Student: The patch we want to cover on this target is mostly greasy, with leucines, isoleucines, prolines and a phenylalanine, but two arginines sit among them. A binder has to cover oil without ignoring positive charge. The target is a bacterial SRPBCC domain-containing protein, and the binder is a 92-residue minibinder.
Target sequence: MVTIRPTPLGAAMKQYAASTSINAPVERIWAILTDGSTWTDWNPTVVKFEGTIAEGETVKVYPAINPKRAFPVKVRHMHAPRVMVWEGGMPLGLFRGTRTFELNGSDSGGVEFAMREVYSGPLSPLIGRSIPNLQPEFEKFAAALKARAEAG
Starting binder: DKLEELMEKFAEEVLAILKKYLDKKFPNLSEEEKKEALKELKDVIDEVKEEVKEKKKDDDDDDDEDLFYFFPMEVFDKIWEVLQRIYNKYKQ

Predicted starting complex, target first:
Amino acid sequence: MVTIRPTPLGAAMKQYAASTSINAPVERIWAILTDGSTWTDWNPTVVKFEGTIAEGETVKVYPAINPKRAFPVKVRHMHAPRVMVWEGGMPLGLFRGTRTFELNGSDSGGVEFAMREVYSGPLSPLIGRSIPNLQPEFEKFAAALKARAEAG
Amino acid sequence: DKLEELMEKFAEEVLAILKKYLDKKFPNLSEEEKKEALKELKDVIDEVKEEVKEKKKDDDDDDDEDLFYFFPMEVFDKIWEVLQRIYNKYKQ
């Protein structure tokens, strides 16, 4: 089940979020999620991936929605097998995007995968009005991760 | 025309934000230096607007959604380059 949370709180905040239950061991989901070299095999939202997903590393993501542009993001707060945070955006505080990936156990016995993205900085309201709604991309990501993890 | 109207409004709003930002982040710039920085920022935004117009004119099956995404992202790249140069020049 994928949840939408369109909450434009305050002048500087914009968010996207998706979640789904995955019937697979958490370590398997984490291994798929953090092996960037295989992302283009299962993940329809990314057409190219460069770099190693590890604490402190910068990776480059080429999204399907804008395939010619690499988006460099820095991997922060990576605590296997539960959470990692990616940060991207402009220096000097003008615009920042923060993406969080989480895996939590659920009452139904599976693993809940959640991803969310928050934009901040004085230019962030303009981003929300000027670019496509990324919520369908988040939903595709969550569904594809689920499909990959449950196959096998 | 929706795209052109959005670009004009976006450019005006970005420049207004940048003016306040320069006042706050670079208080040591003279009024003349701020004026020159804002002119440079406006010039790079105008370059991106022209690039979008060329892309739209040259691509018969172009999806305006691609250009809606391209324009603000390219504007951000260009103003970042200008602001980085200003920061490096005046950080002393």
What should I know before we change anything?

Tutor: Structures and outcomes here are computed, not measured: each substitution's effect is inferred from how a structure prediction model judges the interface. The binder meets the target through helix 1 and helix 3. Helix 1 lies near the target's L126 and R129, and helix 3 runs past the target's R69, F71, P91 and I131.

Student: What happens to binding of the target when the binder carries V14->M/F76->M, one substitution on each helix?

Tutor: Binding probably improves, so both substitutions are carried forward. V14 touches the target's L126, and M14 adds L123. At position 76, the phenylalanine meets M90, L123 and I127, while the methionine keeps M90 and I127 and swaps L123 for F95. Long, flexible side chains may suit these greasy spots, but the pair can't be separated.

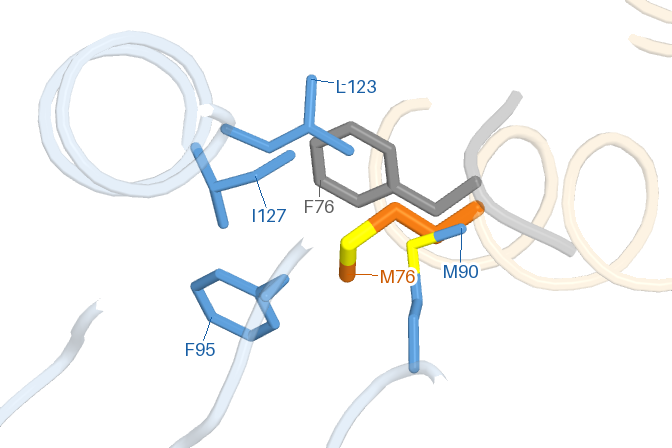
Close-up of F76->M, with the old side chain gray, the new one orange, and the target's M90, F95, L123 and I127 blue. These views use one predicted model apiece and draw its polar contacts as dashes; some don't hold up in repeat predictions, and the text doesn't count them.

Student: Is the F10->L variant, changed on helix 1, a poorer binder of the target than the best design so far?

Tutor: Yes, it is predicted to be poorer, so F10 stays. The phenylalanine reaches the target's L126, I127 and S130, and leucine holds only L126. The likely reason is size: leucine is smaller and covers less of the surface.

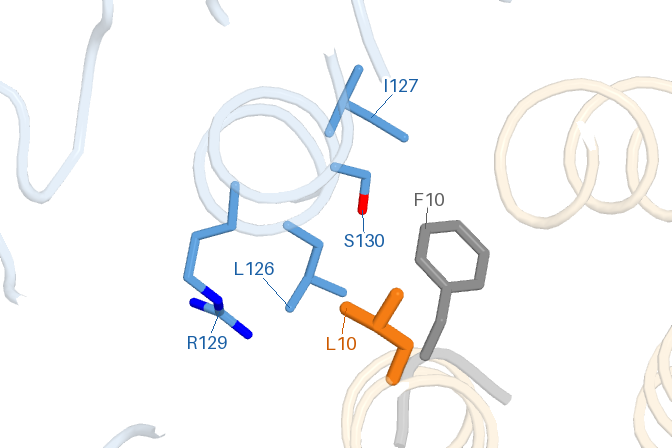
Close-up of F10->L beside the target's L126, I127, R129 and S130.

Student: Does E13->M/D66->R represent an improvement in binding? E13 is on helix 1 and D66 on helix 3.

Tutor: No, the model expects a regression, and neither substitution is kept. E13 lies against the target's L126 and forms a salt bridge with R129. M13 keeps the leucine but, having no charge, loses the salt bridge. That loss may explain the result, though D66->R came along with it. D66 is only loosely near the target's I65, and R66 finds no steady partner.

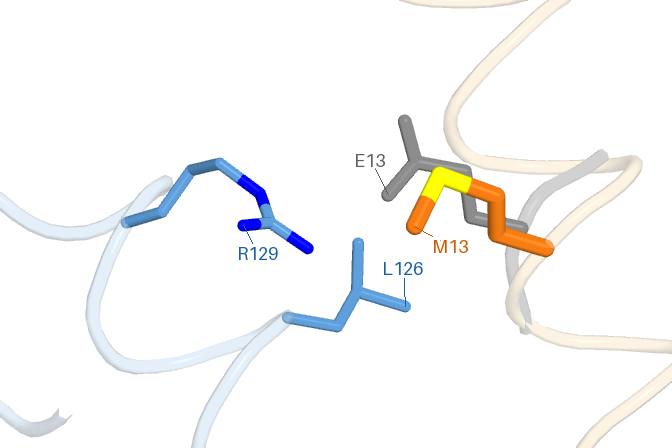
Close-up of E13->M beside the target's L126 and R129.

Student: Back to position 10. What happens to binding when the binder carries F10->R?

Tutor: Binding probably deteriorates, and the phenylalanine stays again. R10 still touches the target's L126, but it loses I127 and S130 and puts its positive charge close to the target's R129. Like charges repel, which probably adds to the cost of the lost greasy contact.

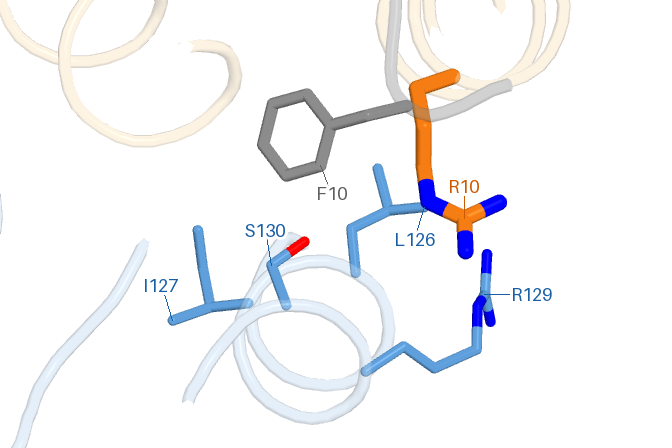
Close-up of F10->R beside the target's L126, I127, R129 and S130.

Student: Is the M73->F variant, on helix 3, a poorer binder than the best design so far?

Tutor: No, it is predicted to be a better one, and F73 is carried forward. Both side chains meet the same target residues, R69, F71 and I131, so the list of contacts explains little. Perhaps the bulky ring covers them more fully than methionine does. Nearby, the binder's F70 gains the target's N66, while P72 loses I131.

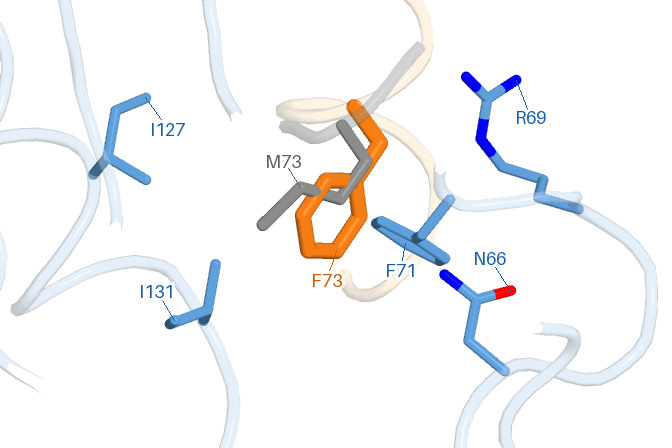
Close-up of M73->F beside the target's N66, R69, F71, I127 and I131.

Student: If arginine is a bad neighbor for R129, an acid might be a good one. Does F10->D/L83->M represent an improvement?

Tutor: No, the prediction is a regression, and the best design so far is unchanged. D10 does form a salt bridge with the target's R129, but it gives up L126, I127 and S130. M83, on helix 3, settles against the target's L94, which L83 only grazes. The whole pose also shifts, so the blame can't be pinned on one substitution. Still, the new salt bridge doesn't make up for whatever is lost.

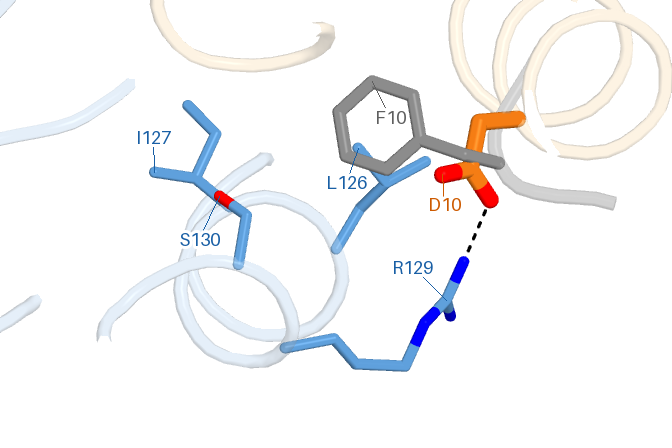
Close-up of F10->D beside the target's L126, I127, R129 and S130.

Student: What happens to binding with I17->V/F73->Y, a slightly smaller side chain on helix 1 and an added hydroxyl on helix 3?

Tutor: Binding probably stays level, so neither is adopted. V17 keeps the target's P122 and L123 but loses L126. Y73 meets the same R69, F71 and I131 as the phenylalanine. The ring is still there, which may be why so little changes.

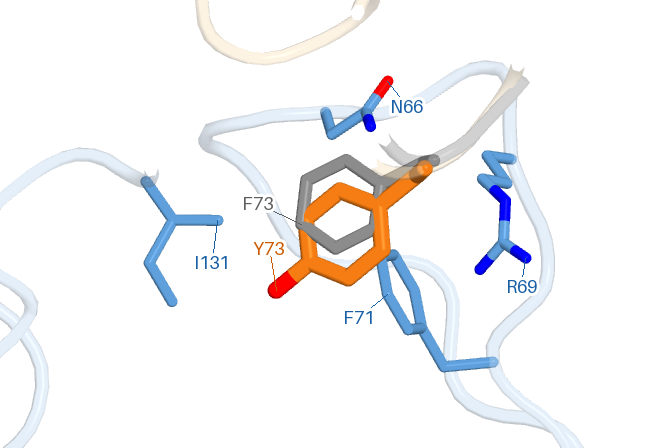
Close-up of F73->Y beside the target's N66, R69, F71 and I131.

Student: Is the F73->W/D77->F variant a poorer binder than the best design so far? Both positions are on helix 3.

Tutor: No, it is predicted to be equivalent, and it isn't carried forward. W73 keeps the target's F71 and I131, leaves R69, and reaches F95, Y119 and I127. D77 has a salt bridge with R69, while F77 lies against R69, F71 and P72 instead. Greasy contact may be offsetting the lost charge pairing, but with two substitutions that is only a guess.

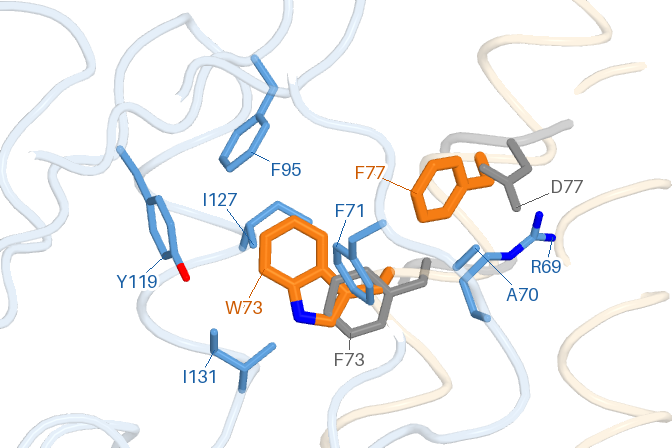
Close-up of F73->W and D77->F beside the target's R69, A70, F71, F95, Y119, I127 and I131.

Student: Does L18->E, on helix 1, represent an improvement in binding?

Tutor: No, a regression is predicted, and L18 stays. The leucine rests against the target's L94. The glutamate loses that contact and comes only loosely near L123. A charged side chain gains little beside leucines, which is a plausible reason. A few new contacts elsewhere, such as the binder's L6 with the target's S130, don't rescue it.

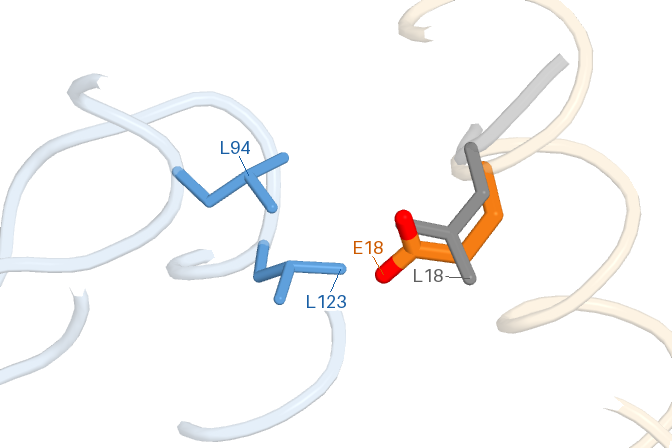
Close-up of L18->E beside the target's L94 and L123.

Student: What happens to binding when the binder carries W80->S, a large ring on helix 3 traded for a small polar side chain?

Tutor: Binding probably improves, and S80 is carried forward. The contacts don't explain it: both side chains touch the target's P91, and contacts are lost elsewhere, including the binder's F10 with I127 and L18 with L94. All we can say is that the model doesn't need the bulk here.

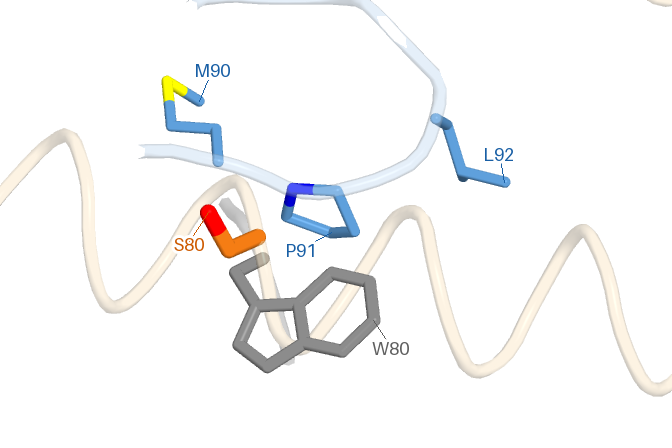
Close-up of W80->S beside the target's M90, P91 and L92.

Student: Is F10->V/F68->E a poorer binder than the best design so far? One is on helix 1, the other on helix 3.

Tutor: Yes, much poorer by the prediction, so both phenylalanines stay. F10 now meets the target's L126 and S130, and V10 keeps only L126. F68 lies loosely near S130, and E68 has no steady contact. Losing greasy bulk at both places probably hurts, but the two effects can't be told apart.

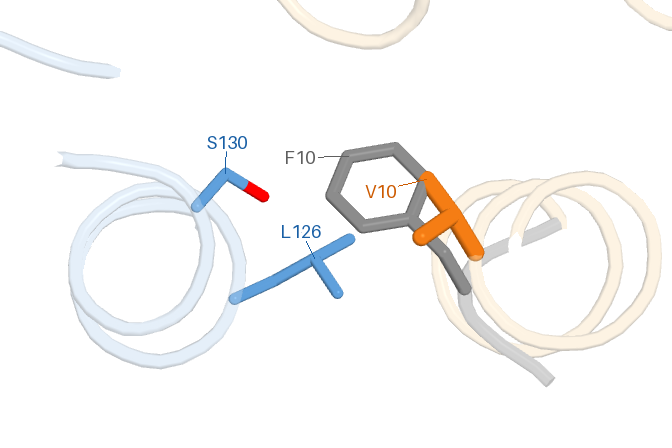
Close-up of F10->V beside the target's L126 and S130.

Student: Does S80->Y/Y87->F, both on helix 3, represent an improvement?

Tutor: No, the model predicts a regression, and S80 and Y87 remain. Y80 still touches the target's P91, as serine does. Y87 lies against L92, but F87 loses steady contact with the target. That loss may matter, as may the return of bulk at position 80; the trial can't say which.

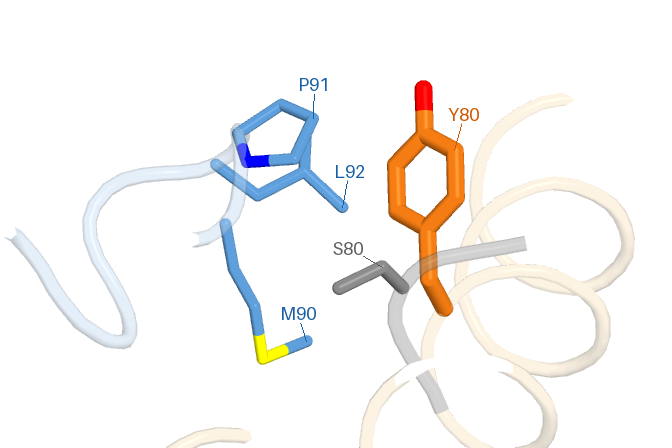
Close-up of S80->Y beside the target's M90, P91 and L92.

Student: What happens to binding with L18->F/F73->E, a larger greasy side chain on helix 1 and an acid on helix 3?

Tutor: Binding probably deteriorates badly, and neither is kept. F18 sits more firmly on the target's L94 than L18 does. E73, however, gives up R69, F71 and I131 for a salt bridge with K60. The pose shifts, and the binder's Y21 loses its hydrogen bond to the backbone of L92. Swapping a greasy ring for a charge is the likelier culprit, though not an isolated one.

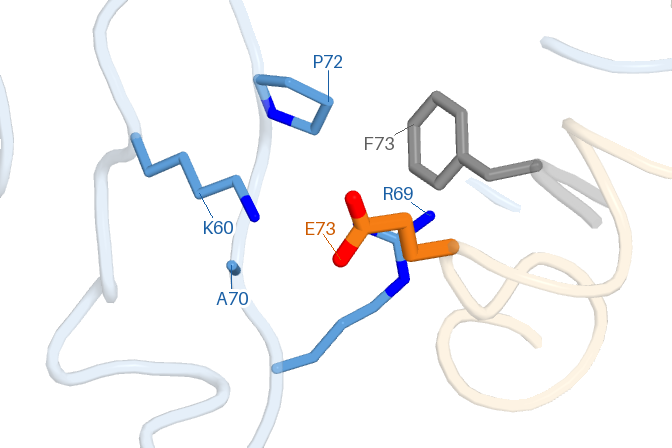
Close-up of F73->E, with the old binder laid onto the new pose, beside the target's K60, R69, A70 and P72.

Student: Is the E12->K/L83->I variant a poorer binder than the best design so far?

Tutor: No, it is predicted to be better, and both substitutions are carried forward. On helix 1, neither E12 nor K12 has a steady contact with the target. On helix 3, L83 meets L94, and I83 meets both L92 and L94. That extra greasy contact may help, but K12 can't be ruled out as a contributor.

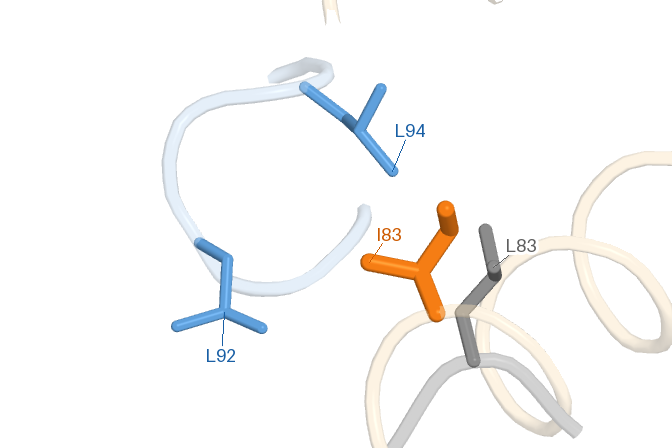
Close-up of L83->I beside the target's L92 and L94.

Student: Does Y69->V/P72->V represent an improvement? Both positions are on helix 3.

Tutor: Yes, an improvement is predicted, and both valines are carried forward. V69 keeps the target's P132 but gives up I65. V72 sits firmly against S130, which P72 only grazes, and the binder's F68 gains S130 too. Small greasy side chains seem to suit this stretch, but the credit belongs to the pair.

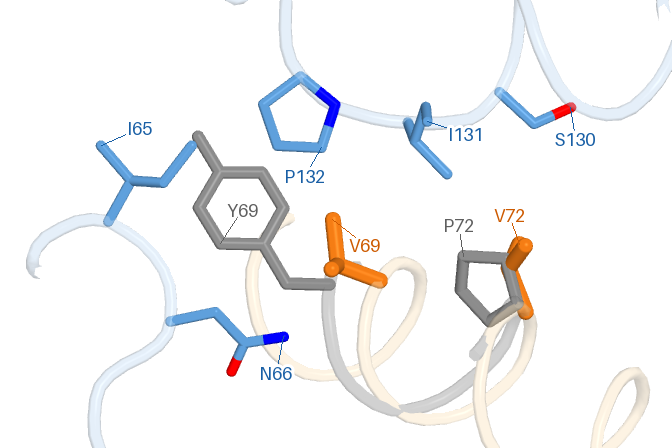
Close-up of Y69->V and P72->V beside the target's I65, N66, S130, I131 and P132.

Student: What happens to binding when the binder carries Q84->A, on helix 3?

Tutor: Binding probably stays level, and Q84 is left in place. The glutamine is only loosely near the target's P91 and L92, and the alanine only loosely near L92. With so little contact at stake, a small effect is unsurprising.

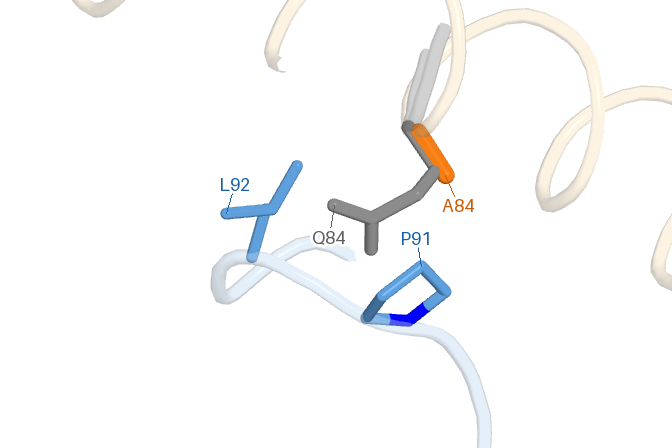
Close-up of Q84->A beside the target's P91 and L92.

Student: Is M14->I/K25->E, both on helix 1, a poorer binder than the best design so far?

Tutor: No, an equivalent one by the prediction, so M14 and K25 stay. I14 keeps the target's L123 and adds L126. K25 touches L92, but E25 has no steady contact, and the binder's I83 loses L92 as well. Gains and losses may cancel.

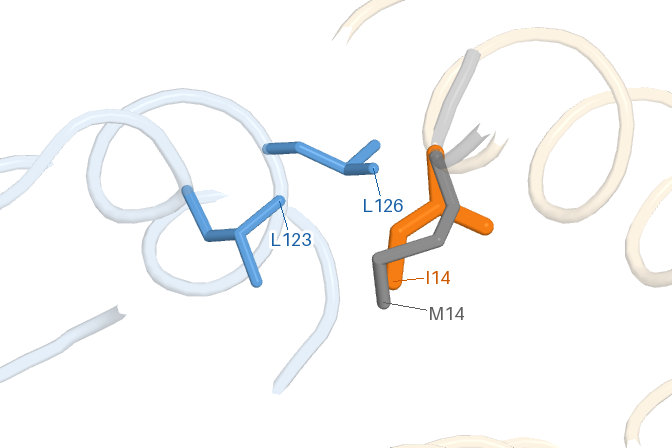
Close-up of M14->I beside the target's L123 and L126.

Student: Which design comes out on top, then?

Tutor: The one carrying E12->K, V14->M, Y69->V, P72->V, M73->F, F76->M, W80->S and L83->I. Its binding is predicted to be far better than the starting design's, and the model is confident of its interface.
Best design overall: DKLEELMEKFAKEMLAILKKYLDKKFPNLSEEEKKEALKELKDVIDEVKEEVKEKKKDDDDDDDEDLFVFFVFEVMDKISEVIQRIYNKYKQ

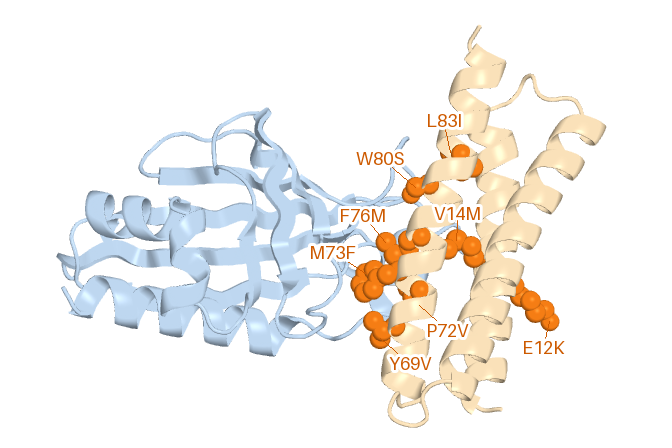
The whole final complex, target pale blue and binder pale orange, with side chains that differ from the start shown as orange spheres.

Student: So what does this target want from a binder?

Tutor: The predictions favor a greasy helix 1 with one well-placed acid. Keep phenylalanine at position 10, against the target's L126 and S130: leucine and arginine each look worse alone, and aspartate and valine look worse in combinations. Keep E13 for R129, with some doubt, since its loss was tested only alongside another substitution. Position 18 favors leucine over glutamate.

On helix 3, position 73 wants an aromatic ring over the target's F71 and I131. Phenylalanine beats methionine; tyrosine and tryptophan look level in paired trials, and glutamate came with a severe loss. Methionine at 76, valines at 69 and 72, and isoleucine at 83 are favored too, but only as parts of pairs. Position 80 favors serine over tryptophan, for reasons the contacts don't show.

Avoid trading greasy contact for charge in the middle of the patch, even when a new salt bridge forms. And don't treat every salt bridge as indispensable: D77 pairs with the target's R69, yet replacing it, together with a change at 73, left predicted binding level.